The target is a DUF4926 domain-containing protein from Flavobacteriaceae.

Target sequence: MFKLYDVVKSKKEISEDIPIDTTGTVVMVYDEFTPIAYEVEFVNNEMETINVVTVEEEDIRSDSSDL

Starting nanobody, numbered sequentially along the chain: QVQLAESGGGLVQPGGSLRLSCSASGGISDFHLMGWYRQAPGKQRELVASILILLPDLTNYADSVKGRFTISRDNVEKRVYLEMNNLKPEDTAVYYCNAKRVRLDYWGQGTQVTVSS

The predicted pose of the binder on its target:
């Protein structure tokens, strides 16, 4: 389960502009749904916003340095 | 400017059905979450149902309406619907359409639903 402002990576192609392993930040949590859903602000390699997209929990993974 | 318009309210007998519709002036594809709330006289506004516009298989319902109400959106991304079946007197309220995009929150003017014999 992710929380607001977690840094994540896409686990699949979300759209043509958002391929697998694209970095994003959680900007909304929808924990009233099953599965839990999120709004994620995805960025390109220049850290420019591509889009804010609704995704399911299984569509993203942690990119935090909590290894 | 976003404007939400509800329709489909009215007077119906217990056990009856109504279908509410909510349209957005620029379509619904700019929103992430849409839903229906209701407010009966003397009560607080409560969530009835919500739907994720980009993941429309994901829906959420108040316990009091599960199995009787269905939220959906149309394929052309212009409207959100609330199909209300087996209506009861306790469903009587003003029903409001709500639409959200990150940090933006929009409300319709409301449509009256009255369930009375």
């Amino acid at each position: 389960m992710f929380k607001l402002y977690d840094v994540v990576k896409s686990k699949k192609e979300i759209s043509e502009d958002i391929p697998i392993d694209t970095t994003g930040t959680v900007v909304m949590v929808y924990d009233e749904f099953t599965p839990i859903a999120y709004e994620v602000e995805f960025v390109n390699n220049e850290m420019e916003t591509i889009n804010v997209v609704t995704v399911e929990e299984e569509d993203i993974r942690s990119d935090s340095s909590d290894l | 400017q976003v404007q939400l318009a509800e329709s489909g309210g009215g007077l119906v007998q217990p056990g009856g059905s109504l279908r509410l519709s909510c349209s957005a002036s620029g379509g619904i594809s700019d929103f992430h979450l849409m839903g229906w709330y209701r407010q009966a006289p003397g009560k607080q506004r409560e969530l009835v149902a919500s739907i994720l516009i980009l993941l429309p298989d994901l829906t959420n319902y108040a316990d009091s309406v599960k199995g009787r109400f269905t939220i959906s959106r149309d394929n052309v991304e212009k409207r959100v619907y609330l199909e209300m079946n087996n209506l009861k007197p306790e469903d009587t309220a003003v029903y409001y359409c709500n639409a959200k995009r990150v940090r933006l929150d929009y409300w319709g003017q409301g449509t009256q639903v009255t369930v009375s014999s």

Nothing here was measured: all structures and effects on binding are a model's predictions.

## Leu58 to Pro

In the binder's CDR2 loop, Leu58 rests against target Phe33, Pro35 and Glu56. Can proline take its place?

Result: The calculation disfavors this variant and finds no reliable binding pose. Proline may distort the backbone while covering less surface.

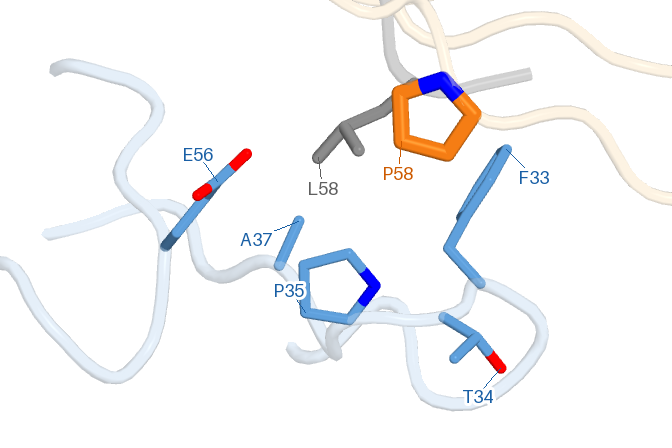
Leu58 to Pro, with the old side chain gray, the new one orange and target residues, including Phe33, Pro35 and Glu56, blue. Here and below, any dashes link polar atoms that lie close in one sampled model; the text follows the consensus of the predictions, so the two can differ.

## Leu52 to Pro

What about proline at CDR2's Leu52, which touches target Tyr30, Phe33 and Thr54?

Result: This too is disfavored, and the starting design remains the current lead. The pose is uncertain, but losing leucine's cover of two aromatic rings is a plausible cost.

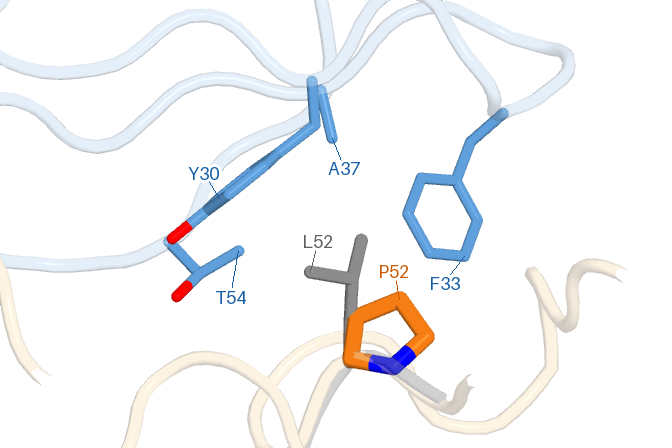
Leu52 to Pro, overlaid on the earlier pose beside target Tyr30, Phe33 and Thr54.

## His32 to Lys, Ser50 to Gly, Leu58 to Tyr

CDR1's His32 contacts target Val52 and hydrogen-bonds to Glu39. In CDR2, Ser50 grazes target Phe33, while Leu58 meets Phe33, Pro35 and Glu56. What happens when all three change?

Result: The combination is favored and becomes the current lead. Lys32 forms a salt bridge with target Glu39 and a hydrogen bond to Val52's backbone. Tyr58 keeps leucine's partners, adds target Ala37 and hydrogen-bonds to Glu56. Gly50 stays marginal, and binder Leu52 loses target Thr54. The new polar bonds may help, but no single mutation can take the credit.

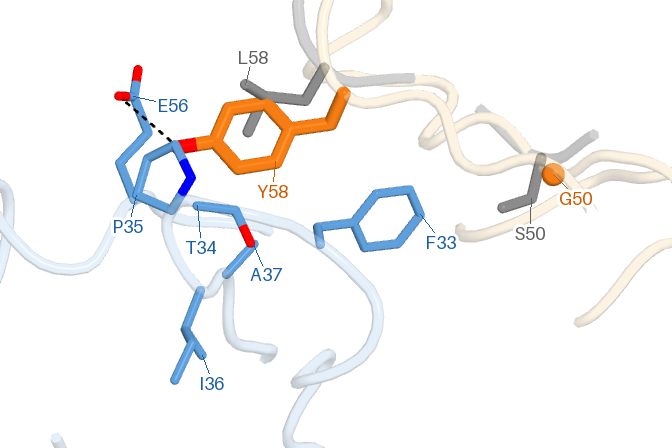
Leu58 to Tyr and Ser50 to Gly near target Phe33, Pro35, Ala37 and Glu56.

## Thr59 to His

Thr59 in CDR2 only brushes target Phe33. How does histidine fare there?

Result: The variant is disfavored, with no dependable pose. So faint an original contact does not explain why.

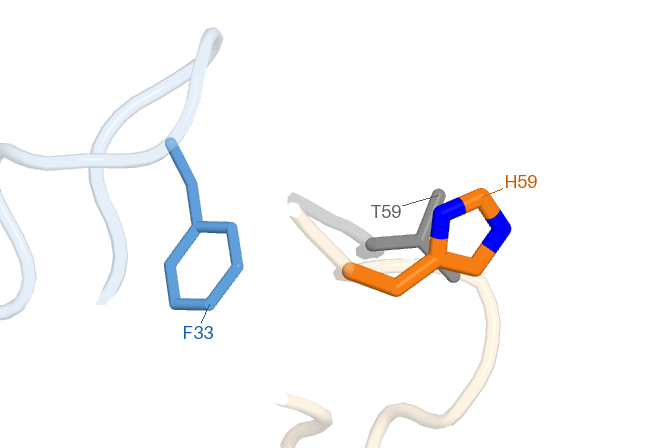
Thr59 to His beside target Phe33.

## Leu52 to Ala

Binder Leu52 now lies against target Tyr30 and Phe33. What does trimming it to alanine do?

Result: The calculation strongly disfavors it and cannot place the binder confidently. A methyl group is probably too short to cover those rings.

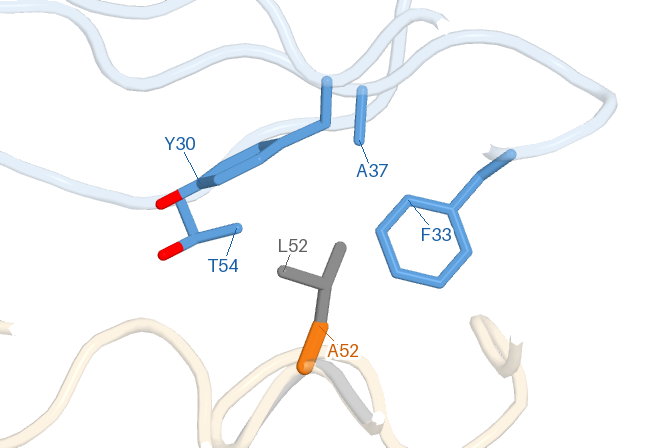
Leu52 to Ala, overlaid on the earlier pose beside target Tyr30 and Phe33.

## Tyr58 to Arg

Binder Tyr58 spans target Phe33, Pro35 and Ala37 and hydrogen-bonds to Glu56. Does arginine suit a site with this acidic neighbor?

Result: Arginine is disfavored, and its contacts are uncertain. Positive charge may not make up for losing the ring's packing.

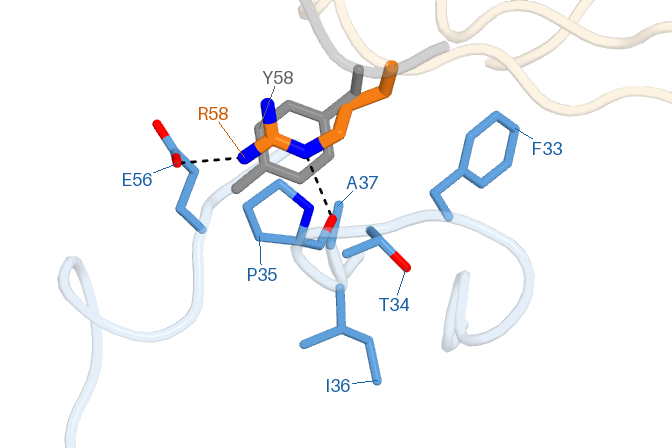
Tyr58 to Arg near target Phe33, Pro35 and Glu56.

## Leu55 to Val

CDR2's Leu55 sits against target Thr54, Val55 and Glu56. Can valine, also hydrophobic, do the job?

Result: This mutation is heavily disfavored, leaving no trustworthy pose. Shorter and branched nearer the backbone, valine may fit this target strand poorly.

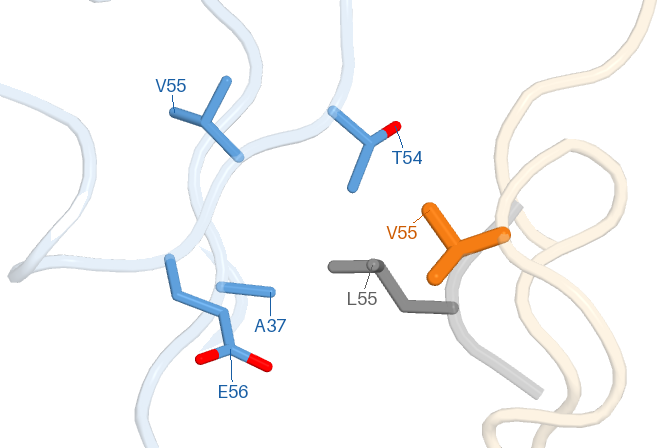
Leu55 to Val beside target Thr54, Val55 and Glu56.

## Leu54 to Glu

Leu54 in CDR2 leans on target Thr54. What follows if it becomes a charged glutamate?

Result: Strongly favored by the calculation, this variant becomes the current lead. Glu54 keeps the contact and hydrogen-bonds to both the side chain and backbone of target Thr54, while binder Lys32 gains packing against target Val52. These gains apparently outweigh any repulsion from nearby target Glu39.

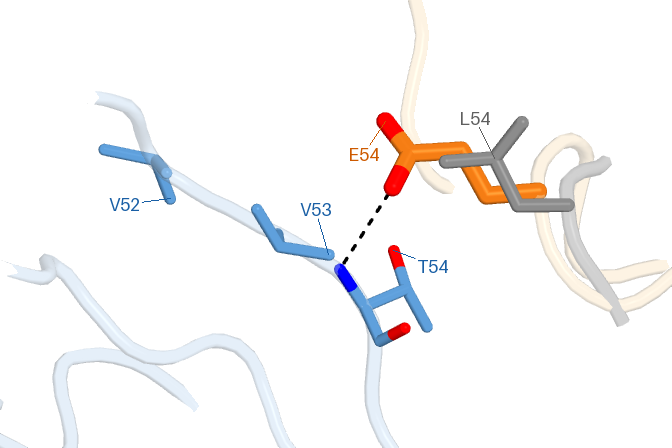
Leu54 to Glu beside target Val52, Val53 and Thr54.

## Gly50 to Thr, Leu52 to Val, Tyr58 to Trp

Binder Gly50 hardly reaches target Phe33, Leu52 covers Tyr30 and Phe33, and Tyr58 meets Phe33, Pro35, Ala37 and Glu56. How does redistributing their bulk play out?

Result: The trio is strongly disfavored and yields no reliable pose. Shortening Leu52 or losing tyrosine's hydroxyl could contribute, but the effects cannot be separated.

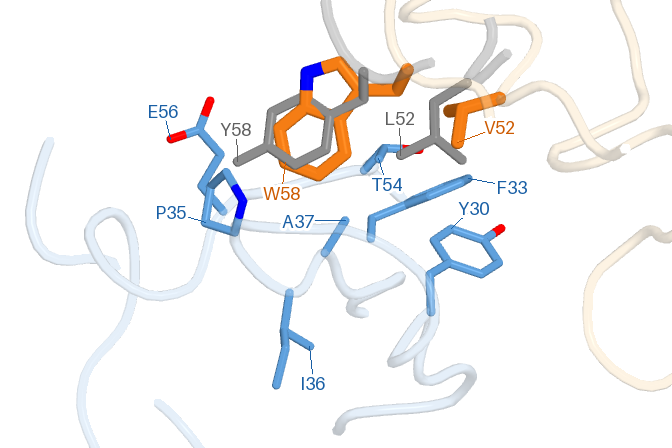
Tyr58 to Trp and Leu52 to Val near target Tyr30, Phe33, Pro35 and Glu56.

## Leu55 to Trp

In the current lead, Leu55 touches target Thr54 and Val55. What does the much larger tryptophan bring?

Result: The calculation disfavors it by a wide margin. Trp55 keeps both partners and adds target Glu56, but binder Tyr58 loses target Ala37. Together with the valine variant, this suggests a site suited to leucine's size and shape.

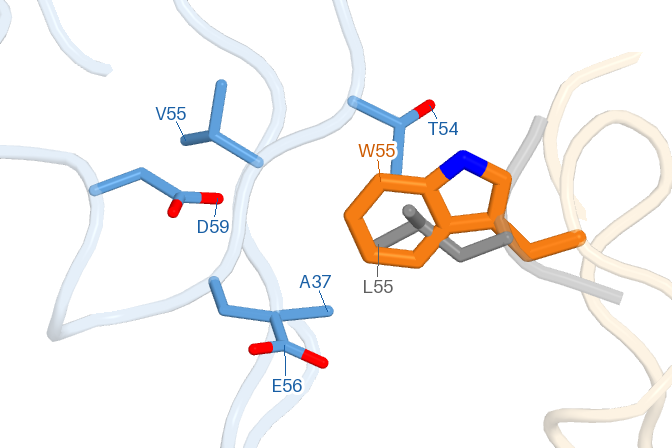
Leu55 to Trp near target Ala37, Thr54, Val55 and Glu56.

## Lys32 to Asn

Binder Lys32 packs against target Glu39 and Val52, with a salt bridge to the first and a hydrogen bond to the second's backbone. Can asparagine serve instead?

Result: Asparagine is strongly disfavored. It touches and hydrogen-bonds to Glu39, but the salt bridge and the Val52 contacts disappear, probably because it is neutral and shorter.

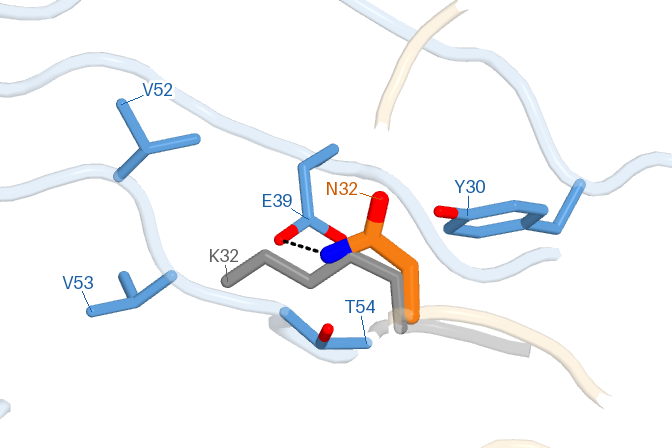
Lys32 to Asn near target Glu39 and Val52.

## Lys32 to Arg

And if binder Lys32 becomes arginine, keeping a long, positive side chain at target Glu39 and Val52?

Result: The calculation strongly disfavors this as well. Arg32 makes the same kinds of contact with the same partners, so contacts do not explain the outcome. Its broader tip may fit less comfortably.

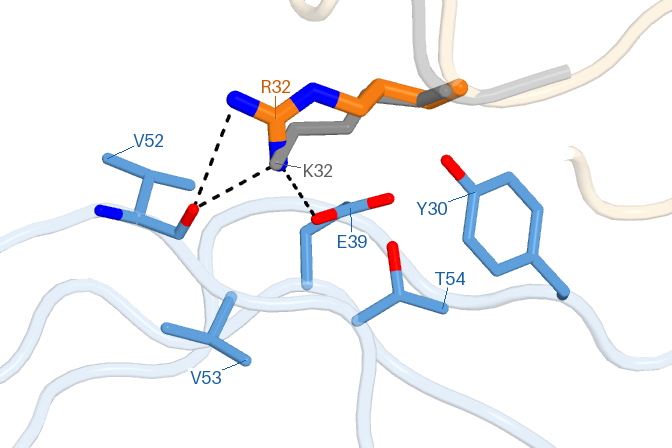
Lys32 to Arg near target Glu39 and Val52.

## Tyr58 to Lys

Binder Tyr58 still covers target Phe33, Pro35 and Ala37 and hydrogen-bonds to Glu56. How does lysine compare?

Result: Lysine is disfavored. It touches Phe33, forms a salt bridge with Glu56 and hydrogen-bonds to target Thr34's backbone, while binder Leu52 regains target Thr54. Yet the Pro35 and Ala37 contacts vanish, again suggesting that packing matters more here than charge.

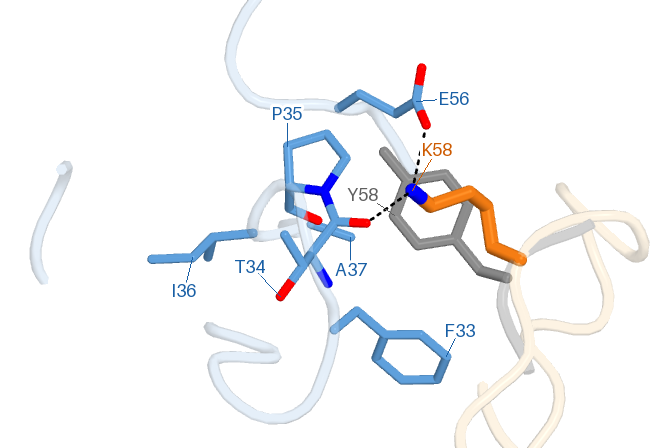
Tyr58 to Lys near target Phe33, Thr34, Pro35 and Glu56.

## Arg101 to Tyr

Over in CDR3, Arg101 makes only glancing contact with target Met28. Does tyrosine change anything?

Result: The calculation favors this variant, making it the current lead. Tyr101 itself merely skims target Val52. Elsewhere, binder Arg103 gains a hydrogen bond to target Val27's backbone and Leu52 regains target Thr54, although Lys32 loses its salt bridge. The predicted benefit may therefore be indirect.

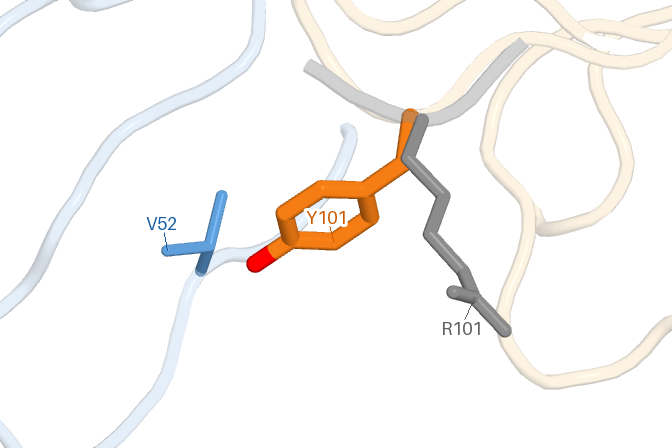
Arg101 to Tyr beside target Val52.

## Ser29 to Phe, Lys32 to His, Tyr58 to Arg

CDR1's Ser29 has no consistent target partner, Lys32 engages target Glu39 and Val52, and Tyr58 meets target Phe33, Pro35, Ala37 and Glu56. What comes of changing them together?

Result: The set is heavily disfavored, with no clear pose. Arg58 is disfavored alone in an earlier lead and may contribute, but each mutation's share is unknown.

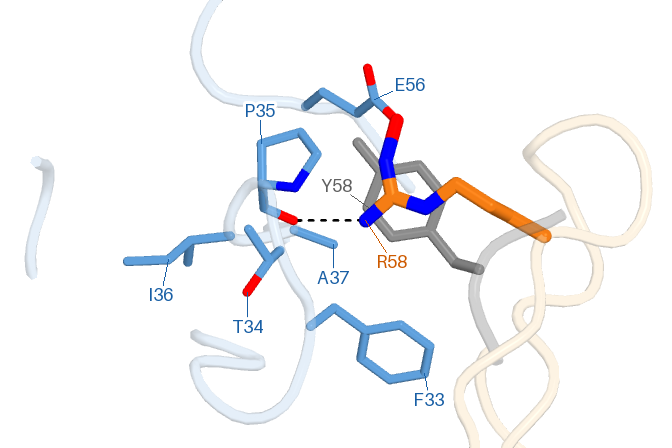
Tyr58 to Arg beside target Phe33, Pro35, Ala37 and Glu56.

## Lys32 to Val, Leu33 to Trp, Leu52 to Phe

Binder Lys32 contacts target Glu39 and Val52. Leu33 in CDR1 and Leu52 share target Tyr30 and Phe33, with Leu52 also reaching Thr54. How do a valine and two aromatics fare?

Result: Strongly disfavored, they leave the current lead in place. No pose is reliable, but valine lacks lysine's polar tip, and the two rings may crowd each other.

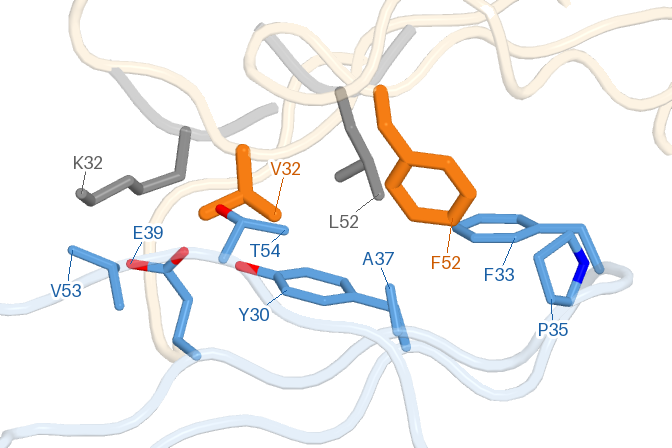
Lys32 to Val and Leu52 to Phe near target Tyr30, Phe33, Glu39 and Thr54.

## What this target wants

The best design carries His32 to Lys, Ser50 to Gly, Leu54 to Glu, Leu58 to Tyr and Arg101 to Tyr. The calculation strongly favors it over the start and predicts its interface confidently.

Final sequence: QVQLAESGGGLVQPGGSLRLSCSASGGISDFKLMGWYRQAPGKQRELVAGILIELPDYTNYADSVKGRFTISRDNVEKRVYLEMNNLKPEDTAVYYCNAKYVRLDYWGQGTQVTVSS

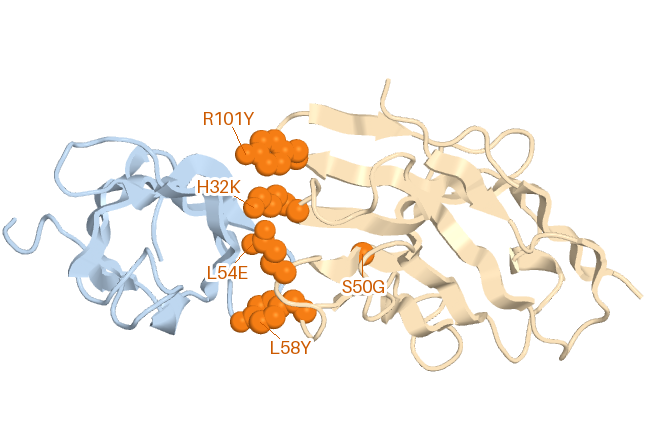
The final complex, with the target pale blue, the binder pale orange and mutated side chains as orange spheres.

The predictions favor a binder with leucine at 52, alongside Leu33, against target Tyr30 and Phe33, and leucine at 55 against target Thr54 and Val55. They also favor well-placed polar groups: Lys32 reaching target Glu39 and Val52, Glu54 hydrogen-bonding to target Thr54, and Tyr58 combining broad packing with a hydrogen bond to target Glu56. In CDR3, tyrosine is preferred to arginine at 101, though its neighbors make the main contacts, Val102 with target Val27 and Met28, and Arg103 with Val27's backbone.

The predictions argue against proline at binder positions 52 or 58, alanine at 52, valine or tryptophan at 55, asparagine or arginine at 32, histidine at 59, and trading the ring of Tyr58 for a positive charge.